Side-chain changes in a minibinder against a bacterial acyl-CoA thioesterase

The target was a bacterial acyl-CoA thioesterase, an enzyme that hydrolyzes acyl-CoA thioesters. The site lay mostly on beta strands, where a hydrophobic patch was bordered by basic side chains and a short polar loop. The binder was a helical protein of 86 residues. All structures here were modeled, and every effect on binding should be read as a prediction, not a measurement.

Target sequence: MHTEMTFVVEDEHTDELGHLNHVAAVRMLEQARDDWYHACGLYRDDPNRYGTVIVNVNYDYHNECFIGEKLRVTTTPERMGTKSIVLSHKILKPNDERAVSGKAISVVMDMYERAVVPVPECIAIQFARTD

Starting binder: SPNYSDEDKAEYQRLVDEIEEILETATTKEELELAFEKLIDALYTLPGYAKSQELMFKYLNAFQSALNAGDVDGMKAVLDEAVAAQ

The predicted pose of the binder on its target:
Amino acid sequence: MHTEMTFVVEDEHTDELGHLNHVAAVRMLEQARDDWYHACGLYRDDPNRYGTVIVNVNYDYHNECFIGEKLRVTTTPERMGTKSIVLSHKILKPNDERAVSGKAISVVMDMYERAVVPVPECIAIQFARTD
Amino acid sequence: SPNYSDEDKAEYQRLVDEIEEILETATTKEELELAFEKLIDALYTLPGYAKSQELMFKYLNAFQSALNAGDVDGMKAVLDEAVAAQ
């Protein structure tokens, strides 16, 4: 499952030069992952049972973003292991130019058991689908 | 040593063997990145590592540093150290 969210760069997201600051970009990537996990149904039965924990992120910053630009943030399933989930991200400018690209590696925590669990089925099916 | 099932031990050993095979044969950074992902799986298979977040991230960070330097022998050394710590 490929997901996309959008936001408009506002003054509060920018540095002294009027460019999207990298902390705001990271926060938008975090929101994009949360949107992806919601779309999988991870939180459907009990919103408090499961959480996702970042193990590693790697982001490359290619181009600056300016106030008023409508950015698209994409999330794509790349790989999974028994417990690890690799999601690929892009932040795209209106002309499809890459502003940011990278990967996030996460595990799913059962918050009641306080343990990392095998990738839940609602997530795992996103990597095994054949259409 | 932490108590863990025969199934957990078998899964852990399978993952370690897969990482070792990748490190022996890899010719691309992408292949080495797969070894890192499998190390995450391996370390989260063992209950003791799940409790010792500091120790787990020590090995993950060292492994990734060697990966970024293209130091395959360094990656092997980190893996051996992580296995021996169990």
């Amino acid at each position: 499952m490929h997901t996309e969210m959008t936001f408009v760069v506002e003054d509060e997201h920018t540095d002294e030069l009027g460019h999207l600051n990298h902390v705001a970009a990271v926060r938008m990537l975090e929101q994009a992952r949360d949107d992806w996990y919601h779309a999988c149904g991870l939180y459907r039965d009990d919103p408090n049972r499961y959480g996702t924990v970042i193990v590693n992120v790697n982001y490359d910053y290619h181009n600056e973003c300016f106030i008023g630009e409508k950015l698209r943030v994409t999330t794509t399933p790349e790989r999974m292991g028994t417990k690890s989930i690799v999601l690929s991200h892009k932040i795209l400018k209106p002309n499809d130019e890459r502003a940011v690209s990278g990967k996030a590696i996460s595990v799913v925590m059962d918050m009641y058991e306080r343990a990392v669990v095998p990738v839940p089925e609602c997530i795992a099916i996103q990597f095994a689908r054949t259409d | 040593s932490p108590n863990y099932s025969d199934e957990d031990k078998a899964e852990y050993q399978r993952l370690v063997d897969e990482i070792e095979e990748i490190l022996e044969t890899a010719t691309t950074k992408e292949e080495l990145e797969l070894a890192f992902e499998k190390l995450i799986d391996a370390l989260y298979t063992l209950p003791g590592y799940a409790k010792s977040q500091e120790l787990m991230f020590k090995y993950l960070n060292a492994f990734q540093s060697a990966l970024n330097a293209g130091d395959v022998d360094g990656m092997k050394a980190v893996l051996d150290e992580a296995v021996a710590a169990q």

At the start, binder helix 2 laid F36, I40 and Y44 across the patch, which included target V55, I105, V107 and V116. Binder E33 and E37 formed salt bridges with target K103 and R79, respectively, and binder D41 hydrogen-bonded to the target loop from T82 to S84. From helix 3, F57 met target V55 and Q64 bonded to target N56. Each step was built on and compared with the reference, meaning the best design up to that point.

Step 1, F36E/Y44F, was a large loss for predicted binding. Binder F36 had rested against target N56 and I105, whereas glutamate offered only a hydrogen bond to the asparagine. At position 44, phenylalanine kept the backbone hydrogen bond to target K83 and the contact with V116, but left V55 and V107. Both mutations reduced hydrophobic coverage, which probably explained the loss.

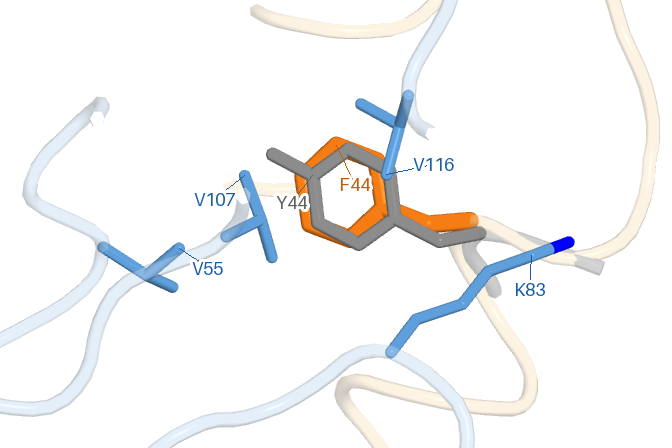
Y44F beside target V55, K83, V107 and V116, with the old side chain gray, the new one orange and target residues blue. Throughout, dashed lines are the polar contacts of just the one model drawn; the text goes by what most predictions agree on, which may be fewer bonds.

In step 2, the E11K/E37D/T45L variant, modeled recognition of the target was much poorer. K11 in binder helix 1 gave up the hydrogen bond to target T82. The shorter D37 still paired with target R79 but no longer reached V86, and L45, like the threonine before it, only grazed target K83. Binder F36, I40 and D41 also lost some packing, so the damage seemed to be spread along the interface.

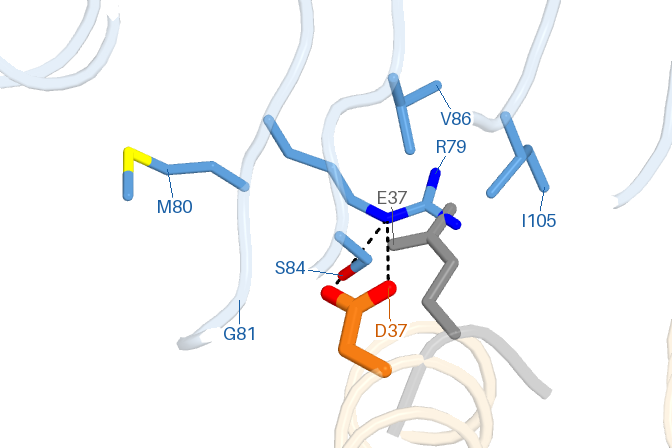
E37D with target R79, M80, G81, S84, V86 and I105.

Next to the reference, the L34D/Y44V/Q64Y variant of step 3 was predicted to bind far worse. It could not be placed reliably on the target, leaving its contacts unknown. Valine may have been too short to replace the packing of binder Y44, and tyrosine may not have reproduced the bond from Q64 to target N56. Binder L34 had only brushed target R79.

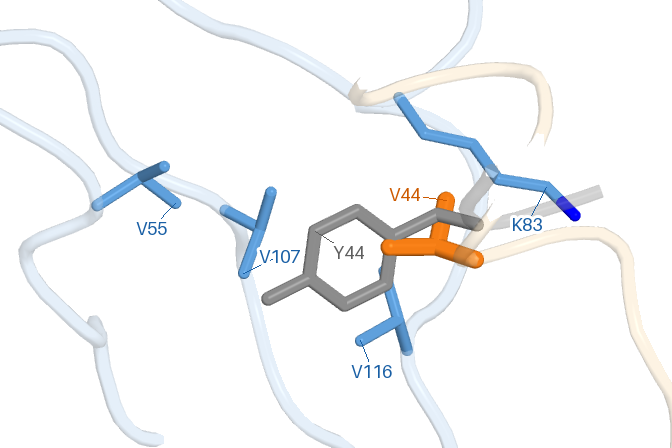
Y44V with target V55, K83, V107 and V116.

In step 4, the predicted affinity conferred by Y49G/A50E exceeded that of the reference, and both mutations were carried forward. Neither binder position 49, in a loop, nor position 50, in helix 3, held a steady target contact before or after. The contacts did not explain the gain.

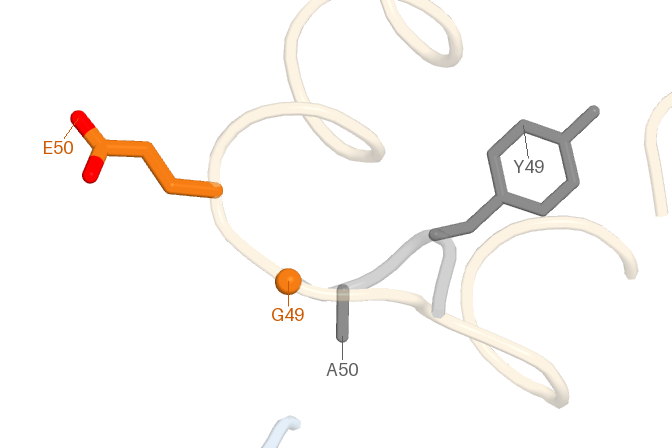
Y49G/A50E with the old binder laid onto the new pose and no target residue close enough to draw.

The bottom line on step 5, Y44G/S65A/A77K, was much poorer computed binding. Glycine removed the ring that had covered target V55, V107 and V116, and the backbone bond to target K83 went too. Binder I40 lost target I105 while picking up S84. Binder positions 65 and 77 had no lasting contact in either form, making the uncovered patch the likeliest cause.

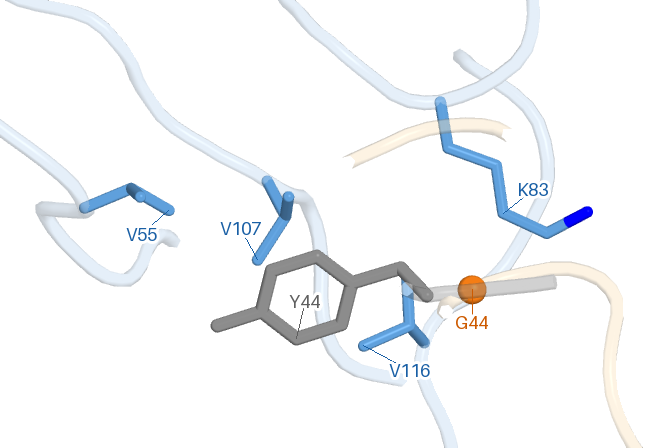
Y44G with target V55, K83, V107 and V116.

Step 6, Y44G/T45N, was a heavy loss for predicted binding, and no dependable bound arrangement emerged. Binder T45 had made only slight contact with target K83. As in step 5, removing the neighboring tyrosine without supplying other hydrophobic packing plausibly left helix 2 with too little grip.

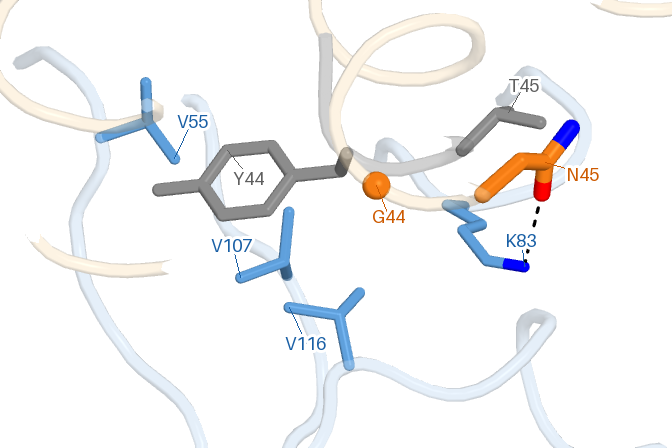
Y44G/T45N with target V55, K83, V107 and V116.

In step 7, the F36L/E37M/Y44G variant, predicted recognition was better, and this design became the reference. The binder shifted on the target. L36 lay against target V55 and N56, where phenylalanine had met N56 and I105. M37 exchanged the salt bridge to target R79 for packing across R79, M80, S84 and V86, a spread suited to a flexible nonpolar chain. Binder E33 took over the pairing with target R79 and also settled against K103 and I105. G44 retained the backbone bond to target K83, although binder I40 and D41 gave up some contacts.

Y44G had now appeared in two large losses and a gain. The mutations at binder positions 36 and 37 apparently allowed a seating that no longer needed the tyrosine, though their separate shares were unknown.

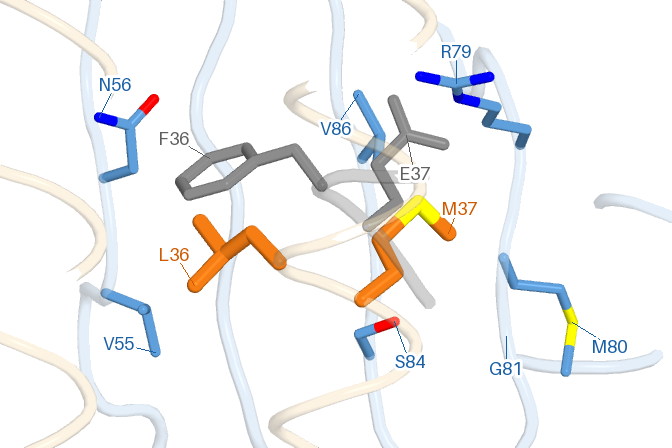
E37M and F36L with target V55, N56, R79, M80, S84 and V86.

Against the new reference, the D17K/M37E/Q53M variant of step 8 was expected to bind worse. E37 regained its salt bridge to target R79 and touched I105 but left M80, while binder E33 stopped packing against target K103. In helix 3, M53 kept target A115 and added M109 and R114, yet could not make glutamine's hydrogen bond to the target V116 backbone. Binder position 17 stayed out of contact. The new contacts seemingly did not repay those lost.

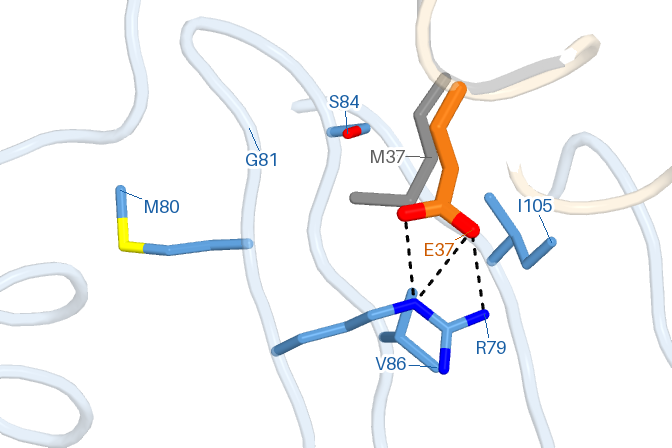
M37E with target R79, M80, S84, V86 and I105.

In step 9, the computed affinity of M37Q/G44Q/M56V trailed that of the reference by a wide margin, with no trustworthy placement. Glutamine made binder position 37 polar and returned bulk to position 44, next to target K83. Valine shortened binder M56, which had leaned on target V116. Any of these could have unsettled the shifted seating.

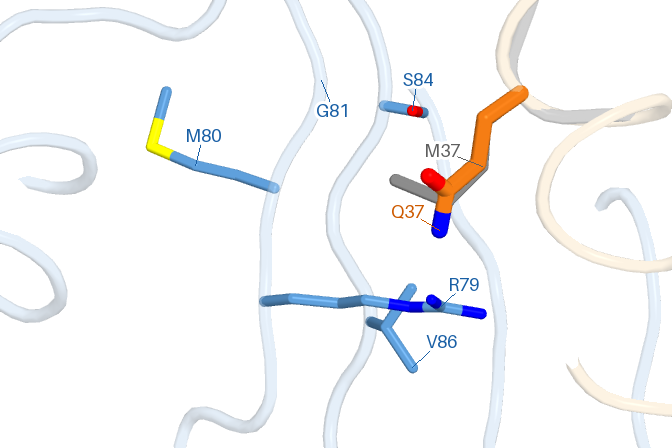
M37Q laid onto the earlier design's pose, with target R79, M80, G81, S84 and V86.

For step 10, E33D/G44P/E50R, the verdict was far poorer predicted binding. The shorter D33 kept target I105 but lost the salt bridges to R79 and K103. P44 pressed against target K83 without glycine's backbone bond, and proline may also have strained the helix. Binder E50 had by now acquired a salt bridge to target R114, and arginine put a like charge there instead. Each mutation thus removed a polar interaction along the site's basic rim.

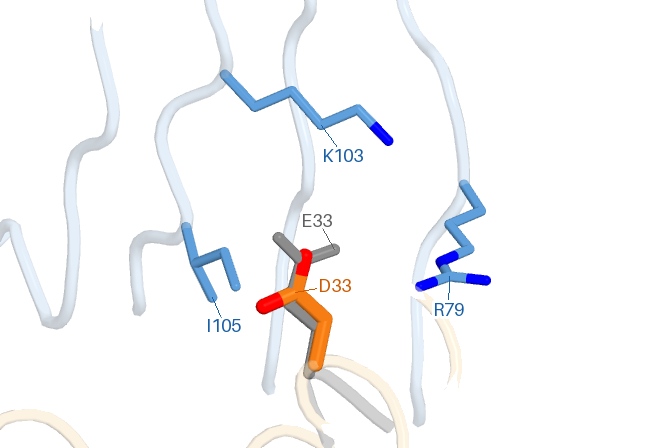
E33D with target R79, K103 and I105.

Step 11, L36R/E50N/Q53D, was a large loss for modeled binding, and the variant's position on the target was uncertain. Judging from the reference, R36 would have brought a charge up to hydrophobic target V55, and N50 could not form the salt bridge to target R114. D53 was probably a poor substitute for the longer, neutral glutamine at the target V116 backbone.

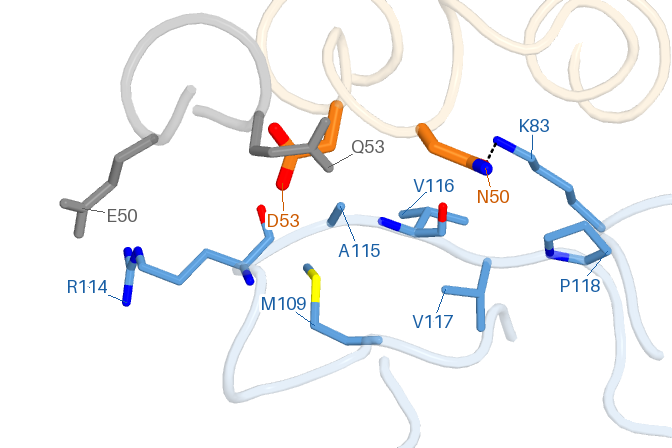
Q53D and E50N with target K83, M109 and R114 through P118.

In step 12, the D41E/F57Y/L60V variant, computed recognition was much poorer, again without a reliable complex. Binder D41 had fitted against target T82 and bonded to the K83 backbone, a geometry that a longer acid might overshoot. Binder F57 had sat among target V53, V107, M109 and V116, where a hydroxyl could be costly to bury. Binder L60 had only skimmed target V55.

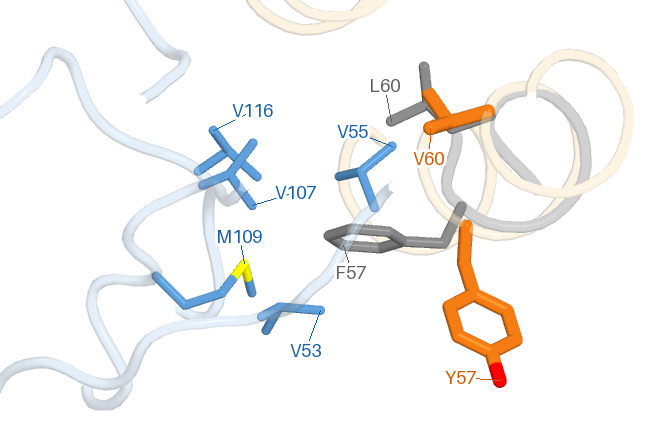
F57Y and L60V laid onto the earlier design's pose, with target V53, V55, V107, M109 and V116.

Compared with the reference, the E30Q/E33T variant of step 13 was predicted to bind worse. Both mutations removed acids from helix 2. Q30 lost a backbone hydrogen bond with target R79, and T33 gave up the salt bridges to target R79 and K103, keeping only a faint touch on I105. New packing between binder E50 and target R114 apparently did not compensate. Together with step 10, this suggested that position 33 needed both charge and reach.

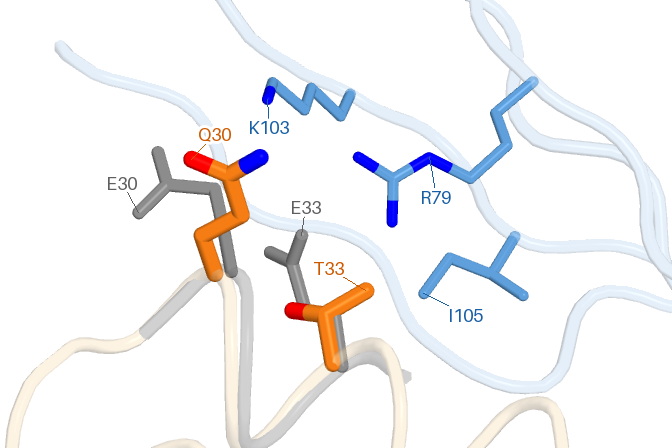
E33T and E30Q with target R79, K103 and I105.

In step 14, the expected affinity of I40W/D41E/L60W fell far below that of the reference, and no convincing placement was found. Binder I40 had been nested among target V55, K83, S84 and V107, with binder L60 also near that first valine. Two tryptophans probably crowded this space. D41E had now figured in two large losses, though never alone.

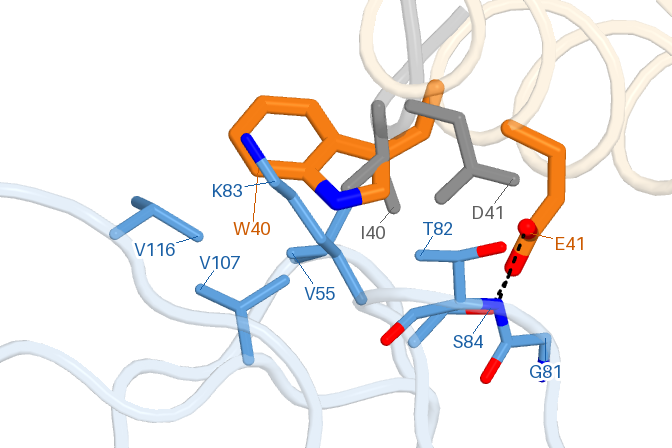
I40W and D41E with target V55, G81 through S84, V107 and V116.

The result of step 15, K38L/T45N/S65A, was improved predicted binding, and all three mutations entered the reference. N45 in helix 2 hydrogen-bonded to target K83, which threonine had scarcely reached. Binder positions 38 and 65 made no steady target contact before or after. The longer amide offered the most visible explanation, but leucine and alanine favor helices and might have helped indirectly. T45N and S65A had each accompanied Y44G in a loss before the binder shifted, so context seemed to matter.

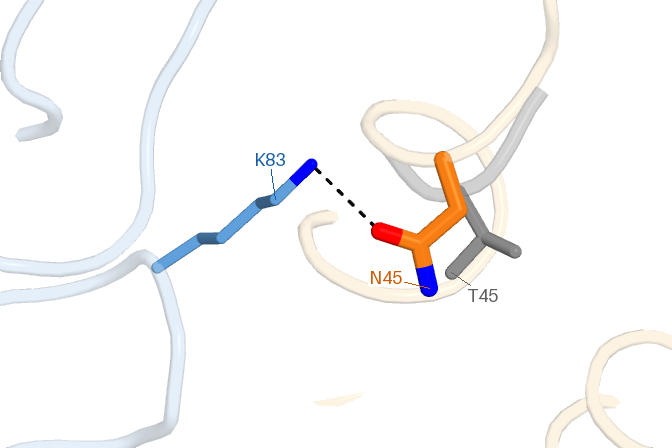
T45N with target K83.

Step 16, P2K/M37E, was a large loss for predicted binding. Binder position 2, in a loop, had no steady contact either way. As in step 8, E37 gained a salt bridge to target R79 and contact with I105 but left M80. Binder D41 added a bond to the target T82 backbone, while binder E30, N45 and F57 lost their links to target R79, K83 and V53, respectively. With the other mutation outside the interface, this was the clearest sign that methionine suited position 37 better than glutamate in this seating.

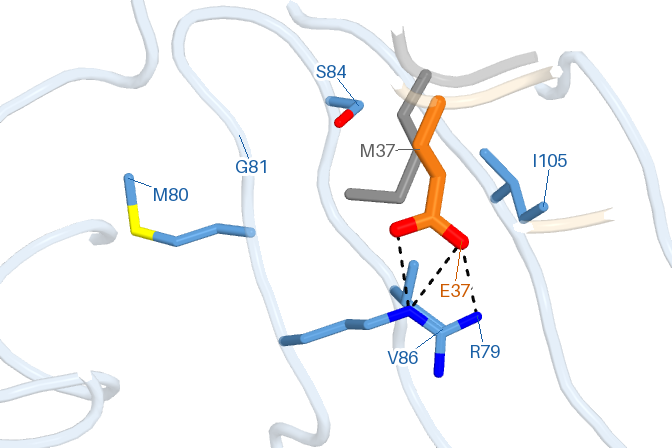
M37E with target R79, M80, G81, S84, V86 and I105.

The best design overall came from step 15 and carried F36L/E37M/K38L/Y44G/T45N/Y49G/A50E/S65A. It was predicted to bind far better than the start, and its interface was modeled with confidence.

Final binder: SPNYSDEDKAEYQRLVDEIEEILETATTKEELELALMLLIDALGNLPGGEKSQELMFKYLNAFQAALNAGDVDGMKAVLDEAVAAQ

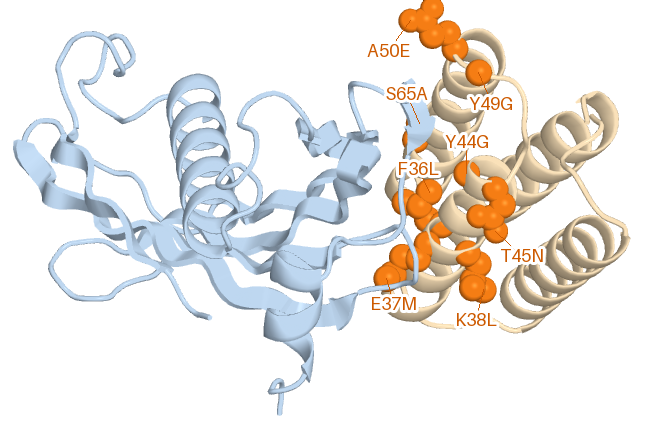
The whole final complex, with the target pale blue, the binder pale orange and side chains that differ from the start as orange spheres.

The predictions favored a hydrophobic center built from binder helices 2 and 3. Medium-sized nonpolar side chains served on helix 2: L36 against target V55 and N56, M37 across target R79, M80, S84 and V86, and I40 between the target's loop and its V55 and V107. On helix 3, F57 covered target V53, V107, M109 and V116, with binder M56 also resting on that last valine.

Around this center they favored long acids facing basic residues, with binder E30 and E33 at target R79 and K103, and binder E50 at target R114. The target loop around K83 was held by the binder's short D41, the backbone of G44 and the amide N45. Other binder amides completed the rim, Q53 at the target V116 backbone, and Q64 and N68 at target N56.

The predictions disfavored variants that put charge at binder position 36, shortened or neutralized E33, reversed the charge of E50, enlarged I40, D41 or F57, or replaced M37 with a polar residue. Glycine at position 44 was favored only alongside L36 and M37, and variants with glutamine or proline there fared badly. Because every step combined mutations, these preferences for individual positions remained inferences.